# Fitting a minibinder to a beta-lactamase strand edge

A phenylalanine projects from a beta strand, flanked by helices, in the class A beta-lactamase catalytic domain-containing protein of *Lactobacillus delbrueckii*. This surface is the target of a 65-residue minibinder. All structures and binding effects described here are computed, and none is measured.

Target sequence: MVHVPEDKIVEGGILCHLAQRDWMMRDILDLMLSDSDNTATNFLIDFIGFAKMAAWFEAEFAHLHLGRYLMEVTDRENYLSAETALELLERLLADPSPFGQVCQKALFYQESVNKLLQDLPEGCSYSKTGELEDTEHDAARIFAGDSYYDICFMSHYTGLEEREQILLAQNAVGKLAYQDLTGK

Starting binder: RRRLKPNKGSSLEDLADTLENYVVDDDEEEEEDEDDSYVEVAIRQYDNGELLDEFTIRLFFVEDD

The binder's first strand pairs with the target from Tyr148 to His156, while its helix covers target Phe153, Val173 and Leu176. Every target residue named here is numbered 79 or higher, and lower numbers belong to the binder. Each round modifies the current lead, initially the starting binder.

## Round 1: Y38I/Y46E/F61W

What follows from replacing two strand tyrosines and enlarging a loop phenylalanine?

The variant is predicted to bind more weakly and is dropped. It has no reliable modelled placement, so explanations are tentative. Tyr46 originally lies against target Tyr148 and Asp150 and hydrogen-bonds to Glu90, an acidic neighborhood that could repel glutamate.

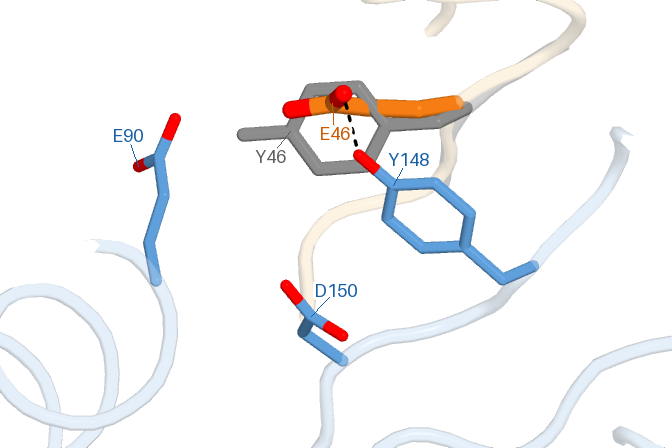
Y46E, with the old side chain gray, the new one orange, and target Glu90, Tyr148 and Asp150 blue. Only one of the repeated predictions is pictured each time, with dashes for its possible hydrogen bonds; the description keeps to bonds found in a majority of the models.

## Round 2: D36M/S37N/Y38L

How sensitive is the entrance to the first strand?

These substitutions are predicted to be harmless, and the current lead stays. Asn37 retains serine's hydrogen bonds to target Thr158, though not to Glu162. Leu38 gives up tyrosine's packing against His156 but preserves the backbone pairing, suggesting that the ring is dispensable. Met36 only grazes the target.

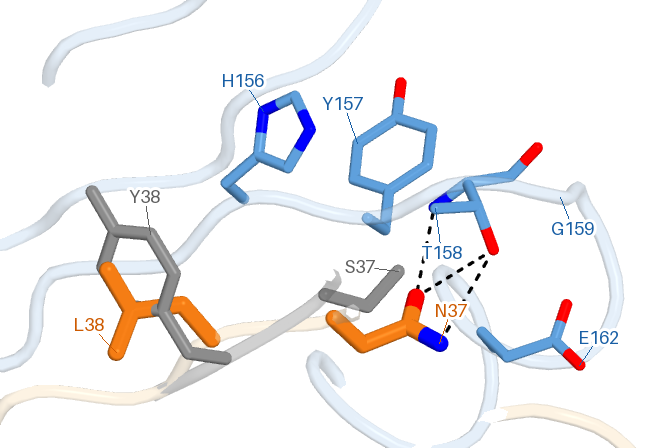
S37N/Y38L beside target His156, Tyr157, Thr158 and Glu162.

## Round 3: D36S/Y46P/F61S

What do two loop serines and a strand proline do?

They are predicted to diminish binding greatly and are discarded. No trustworthy complex emerges. Proline lacks a backbone NH and could disrupt the pairing of position 46 with target Tyr148. Serine may also be too small to replace Phe61 against target Glu162, Gln165 and Ile166.

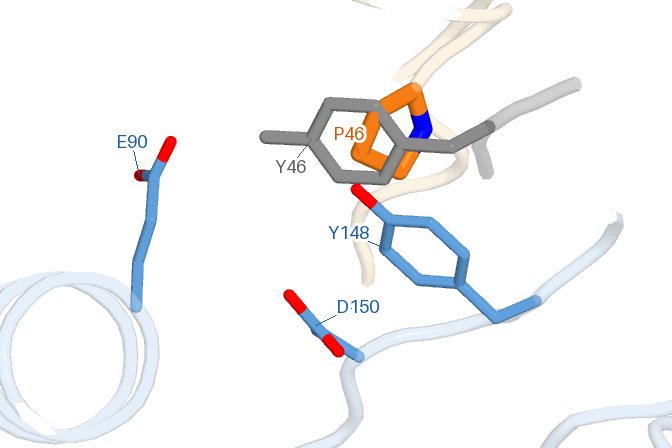
Y46P with target Glu90, Tyr148 and Asp150.

## Round 4: Y22Q/G49V/F61H

What if two aromatic positions become more polar and a loop glycine becomes valine?

The result is inferior by the score and is set aside, its docking uncertain. Helix residue Tyr22 normally covers target Leu168, Ala169 and Ala172, a nonpolar patch that may suit glutamine poorly. Either accompanying substitution could also contribute.

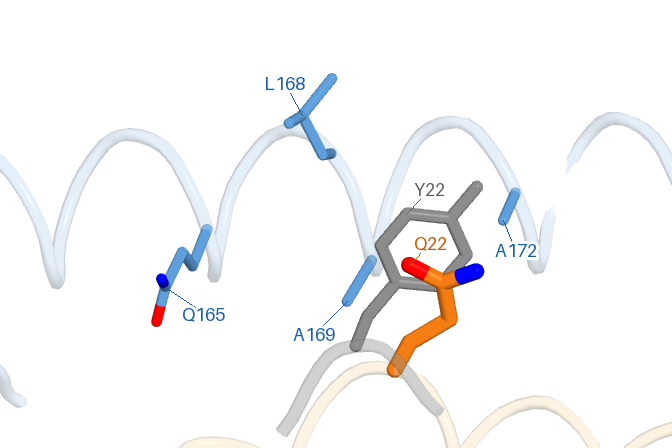
Y22Q near target Leu168, Ala169 and Ala172.

## Round 5: Y38H/V39A/V62E

How does the binder respond to two smaller strand residues and a loop acid?

Predicted binding is about unchanged, so the current lead stands. His38 reproduces tyrosine's contacts with target His156. Ala39 still meets Phe153 but exchanges Ile166 for Ser155, and Glu62 remains peripheral. Binder Leu59 reaches Phe153 as Leu19 leaves it, perhaps compensating.

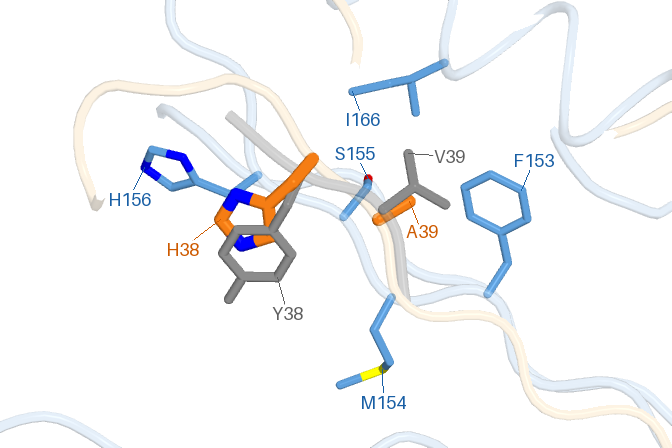
Y38H/V39A with target Phe153, Ser155, His156 and Ile166.

## Round 6: Y22M/Y38T/F61N

What happens when the helix, strand and tail each give up a ring?

This combination is predicted to be harmful and is not kept. Met22 misses target Leu168, Thr38 holds His156 only through the backbone, and Asn61 makes no lasting contact. Since round 2 tolerates ring removal at 38, the other two losses are likelier causes.

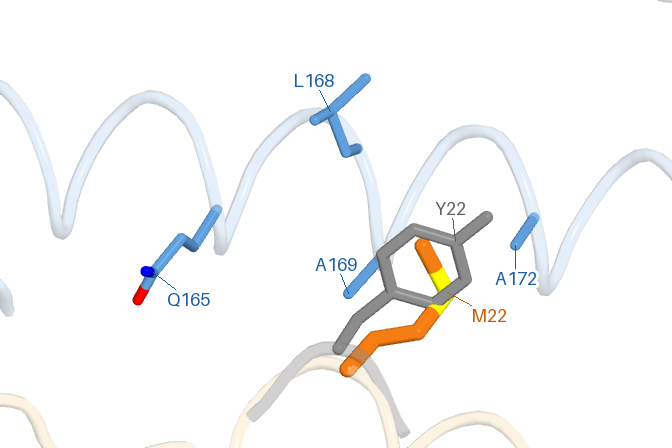
Y22M facing target Leu168, Ala169 and Ala172.

## Round 7: E40Q/R44N/Q45W

What comes of neutralizing two strand charges and adding tryptophan?

Binding is predicted to diminish, leaving the current lead in place. The variant cannot be positioned with confidence. Asparagine would forfeit Arg44's salt bridge to target Glu90, while tryptophan might disturb the hydrogen bond from position 45 to Tyr149.

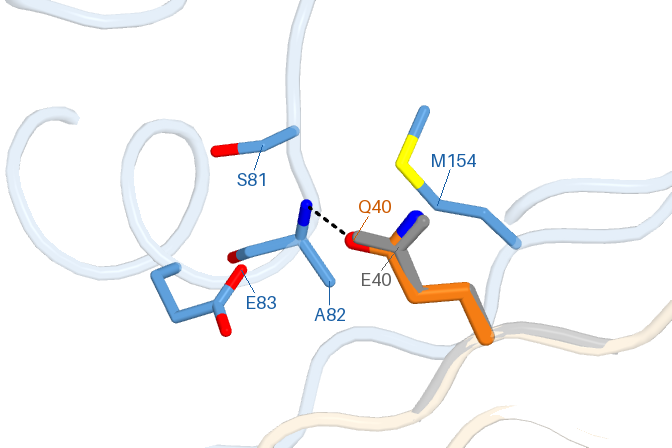
E40Q beside target Ala82 and Met154.

## Round 8: L4K/V23I/A42S

How do lysine and isoleucine in loops combine with a strand serine?

They are predicted to boost binding, and all three carry forward. Ile23 rests on target Ala169, which the shorter valine only brushes, so added nonpolar contact is a plausible reason. Ser42 keeps alanine's contacts with Ala82, Glu83, Leu86 and Cys152. Lys4 has no steady partner here.

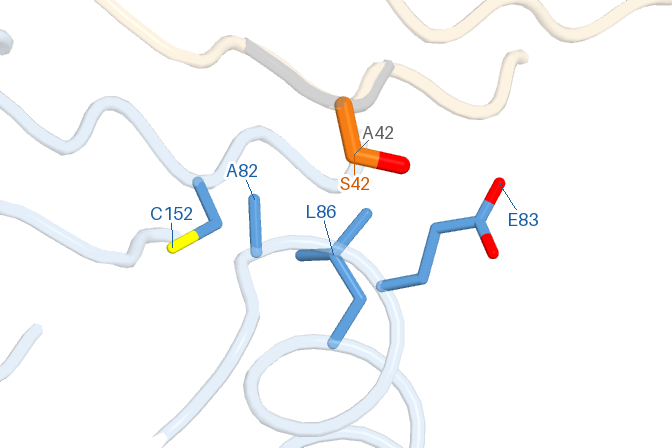
A42S among target Ala82, Glu83, Leu86 and Cys152.

## Round 9: E34R/E40D/F61L

Does reversing a loop charge while trimming two interface residues matter?

The score is essentially level, and the substitutions are not adopted. Asp40 preserves glutamate's bonds to target Ala82 and Met154, while Arg34 makes no stable contact. Leu61 retains only Glu162, so the fuller coverage by Phe61 appears nonessential in this setting.

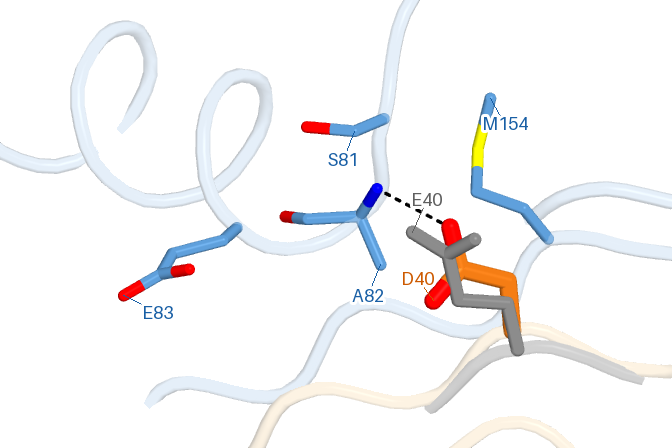
E40D beside target Ala82 and Met154.

## Round 10: L19I/S37P/Y38H/D47R

What results from altering the helix and both ends of the first strand?

This design is predicted to bind more tightly and becomes the current lead. Pro37 replaces serine's hydrogen bonds with packing against target Thr158 and Glu162. His38 keeps the backbone pairing with His156, to which binder Asp35 gains a hydrogen bond. Proline may organize this loop, offsetting Ile19's loss of Phe153 and the bond to Ser147 that position 47 gives up.

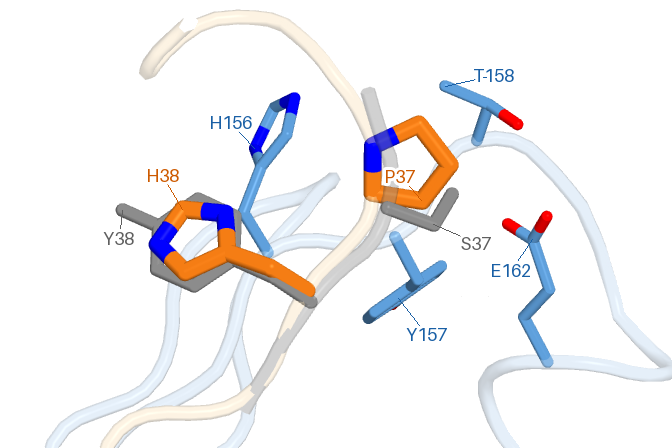
S37P/Y38H along target His156, Thr158 and Glu162.

## Round 11: L15F/I23Q/F61L

What about a larger helix residue, a loop amide and a smaller tail residue?

The set is predicted to be harmful and is rejected. Phe15 reaches the same partners as leucine, but nearby Ser11 and Leu12 lose target Asp180 and Tyr149, possibly through crowding. Gln23 abandons isoleucine's contacts with Gln165 and Ile166, and Leu61 keeps only Ile166.

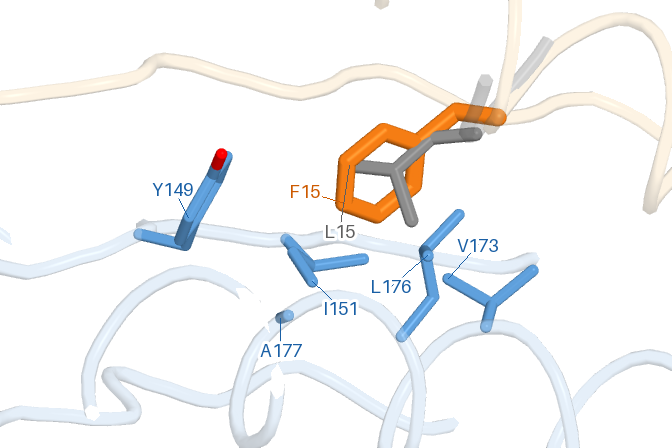
L15F amid target Tyr149, Val173, Leu176 and Ala177.

## Round 12: L12V/F55V/D64E

What do valines in the helix and second strand do alongside a longer tail acid?

The variant is superior by the score and takes over as the current lead. Direct contacts do not explain this: Val12 withdraws from target Tyr149, and positions 55 and 64 stay off the interface. The benefit may be indirect, since Lys4 forms a salt bridge with target Glu83 and Ile19 reaches Phe153.

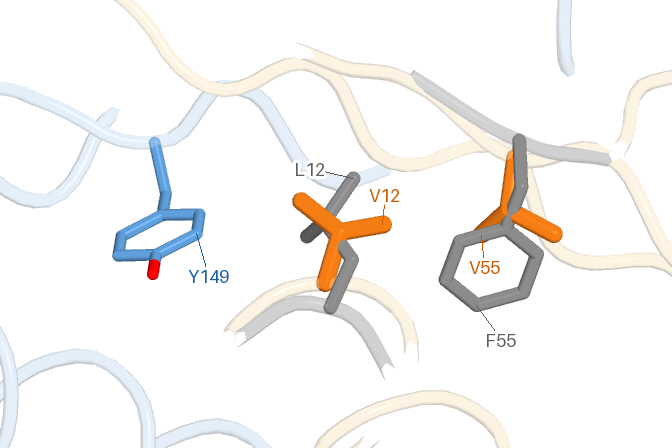
L12V/F55V with target Tyr149.

## Round 13: S42N/I43Y/T56R

How do larger side chains fare on both strands?

The binder is predicted to bind far more weakly, so none is retained. Asn42 keeps serine's partners, but Tyr43 loses target Tyr149. Arg56 replaces threonine's hydrogen bond to Glu83 with a salt bridge, while Lys4 loses its own and Ile19 leaves Phe153. The extra bulk may unsettle a close fit.

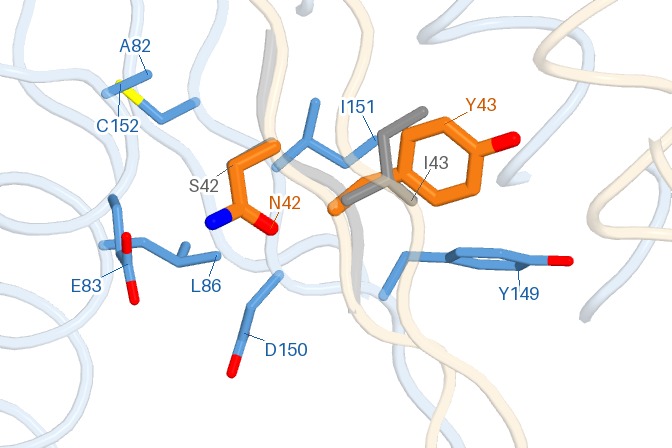
S42N/I43Y against target Glu83, Leu86, Tyr149 and Ile151.

## Round 14: D14A/D26V/D36R

What is the effect of replacing three peripheral aspartates?

The change is predicted to be helpful and enters the current lead. Ala14 and Arg36 still only skim target Leu176 and His156, and Val26 has no regular partner. Elsewhere, Val24's backbone bonds to target Gln165 and Glu34 meets Tyr79, although Pro37 and Phe61 shed some packing. Reduced negative charge plausibly suits this acidic target.

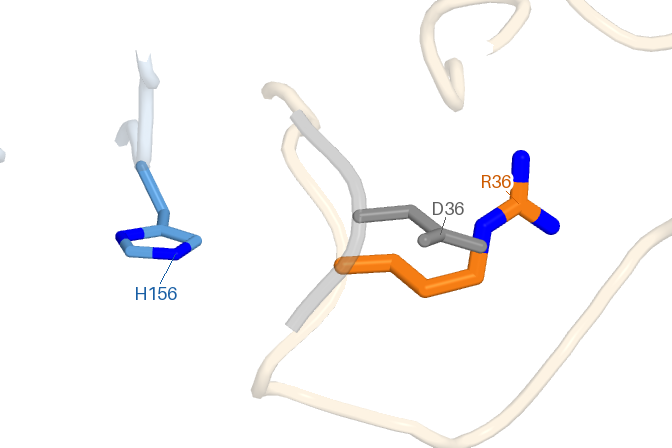
D36R near target His156.

## Round 15: K4M/D35N/P37D/V39S

Where do three loop substitutions and a strand serine take the design?

It is far inferior by the score and is abandoned. Met4 cannot keep the salt bridge to target Glu83, and Asn35 loses the bond to His156. Asp37 hydrogen-bonds to Thr158 but brings negative charge near Glu162. Ser39 trades Ile166 packing for a bond to Ser155. The new hydrogen bonds apparently cannot repay these costs.

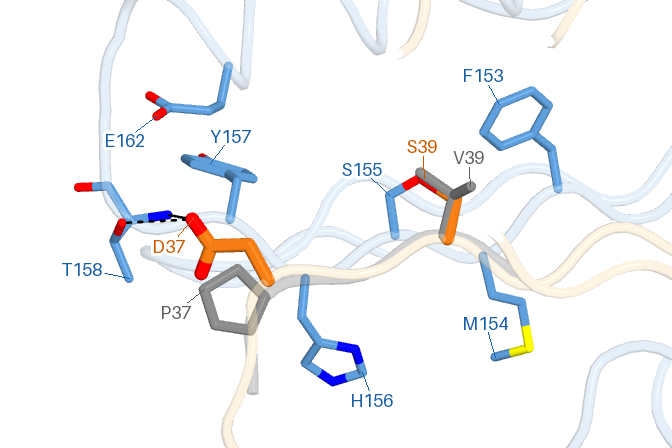
P37D/V39S with target Phe153, Ser155, Thr158 and Glu162.

## Round 16: E29D/E34D/L59T

What if two loop acids shorten and a second-strand leucine becomes threonine?

These substitutions are predicted to diminish binding, and the current lead remains. Asp34 no longer reaches target Tyr79. Positions 29 and 59 lack steady target contacts before and after, yet Thr18, Ile23 and Val24 lose contacts along the target helix. Leu59 might therefore support the binder's own fold.

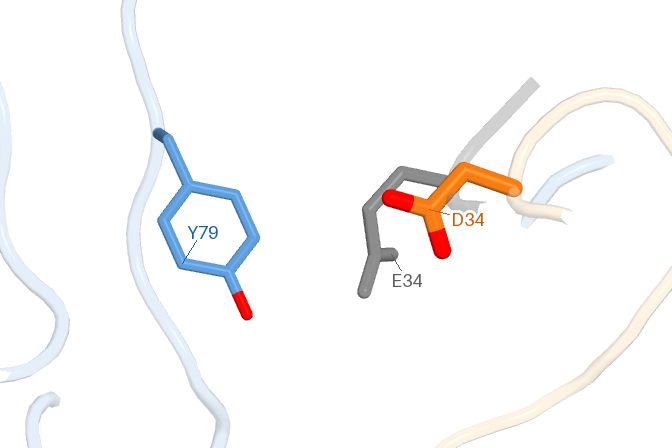
E34D with target Tyr79.

## What this target wants

The best design combines rounds 8, 10, 12 and 14. It is far superior to the start by the score, and its interface is predicted with confidence.

Final binder: RRRKKPNKGSSVEALADTIENYIVDVDEEEEEDEDRPHVEVSIRQYRNGELLDEVTIRLFFVEED

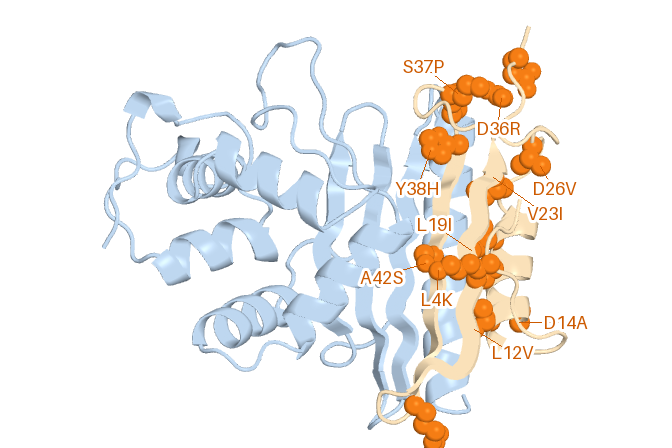
The final complex, with the target pale blue, the binder pale orange and side chains that differ from the start as orange spheres.

Because substitutions come in groups, individual preferences remain inferences. The predictions favor an unbroken strand whose positions 38, 40, 42, 44 and 46 pair with the target backbone. Position 38 accepts several side chains, and 42 accommodates alanine or serine.

They also favor aliphatic residues at 15, 19, 39, 41 and 43 over the surface around target Tyr149, Phe153 and Val173, with Tyr22, Ile23 and, less strictly, Phe61 covering the adjoining helix. On the acidic side, Lys4 and Thr56 complement target Glu83, while Arg44 and Tyr46 complement Glu90. Proline at 37 and fewer peripheral acids accompany predicted gains.

The predictions disfavor combinations that put proline or acid at 46, acid at 37, extra bulk at 15, 42 or 43, or glutamine at 22 or 23, along with those that remove the salt bridges from positions 4 and 44.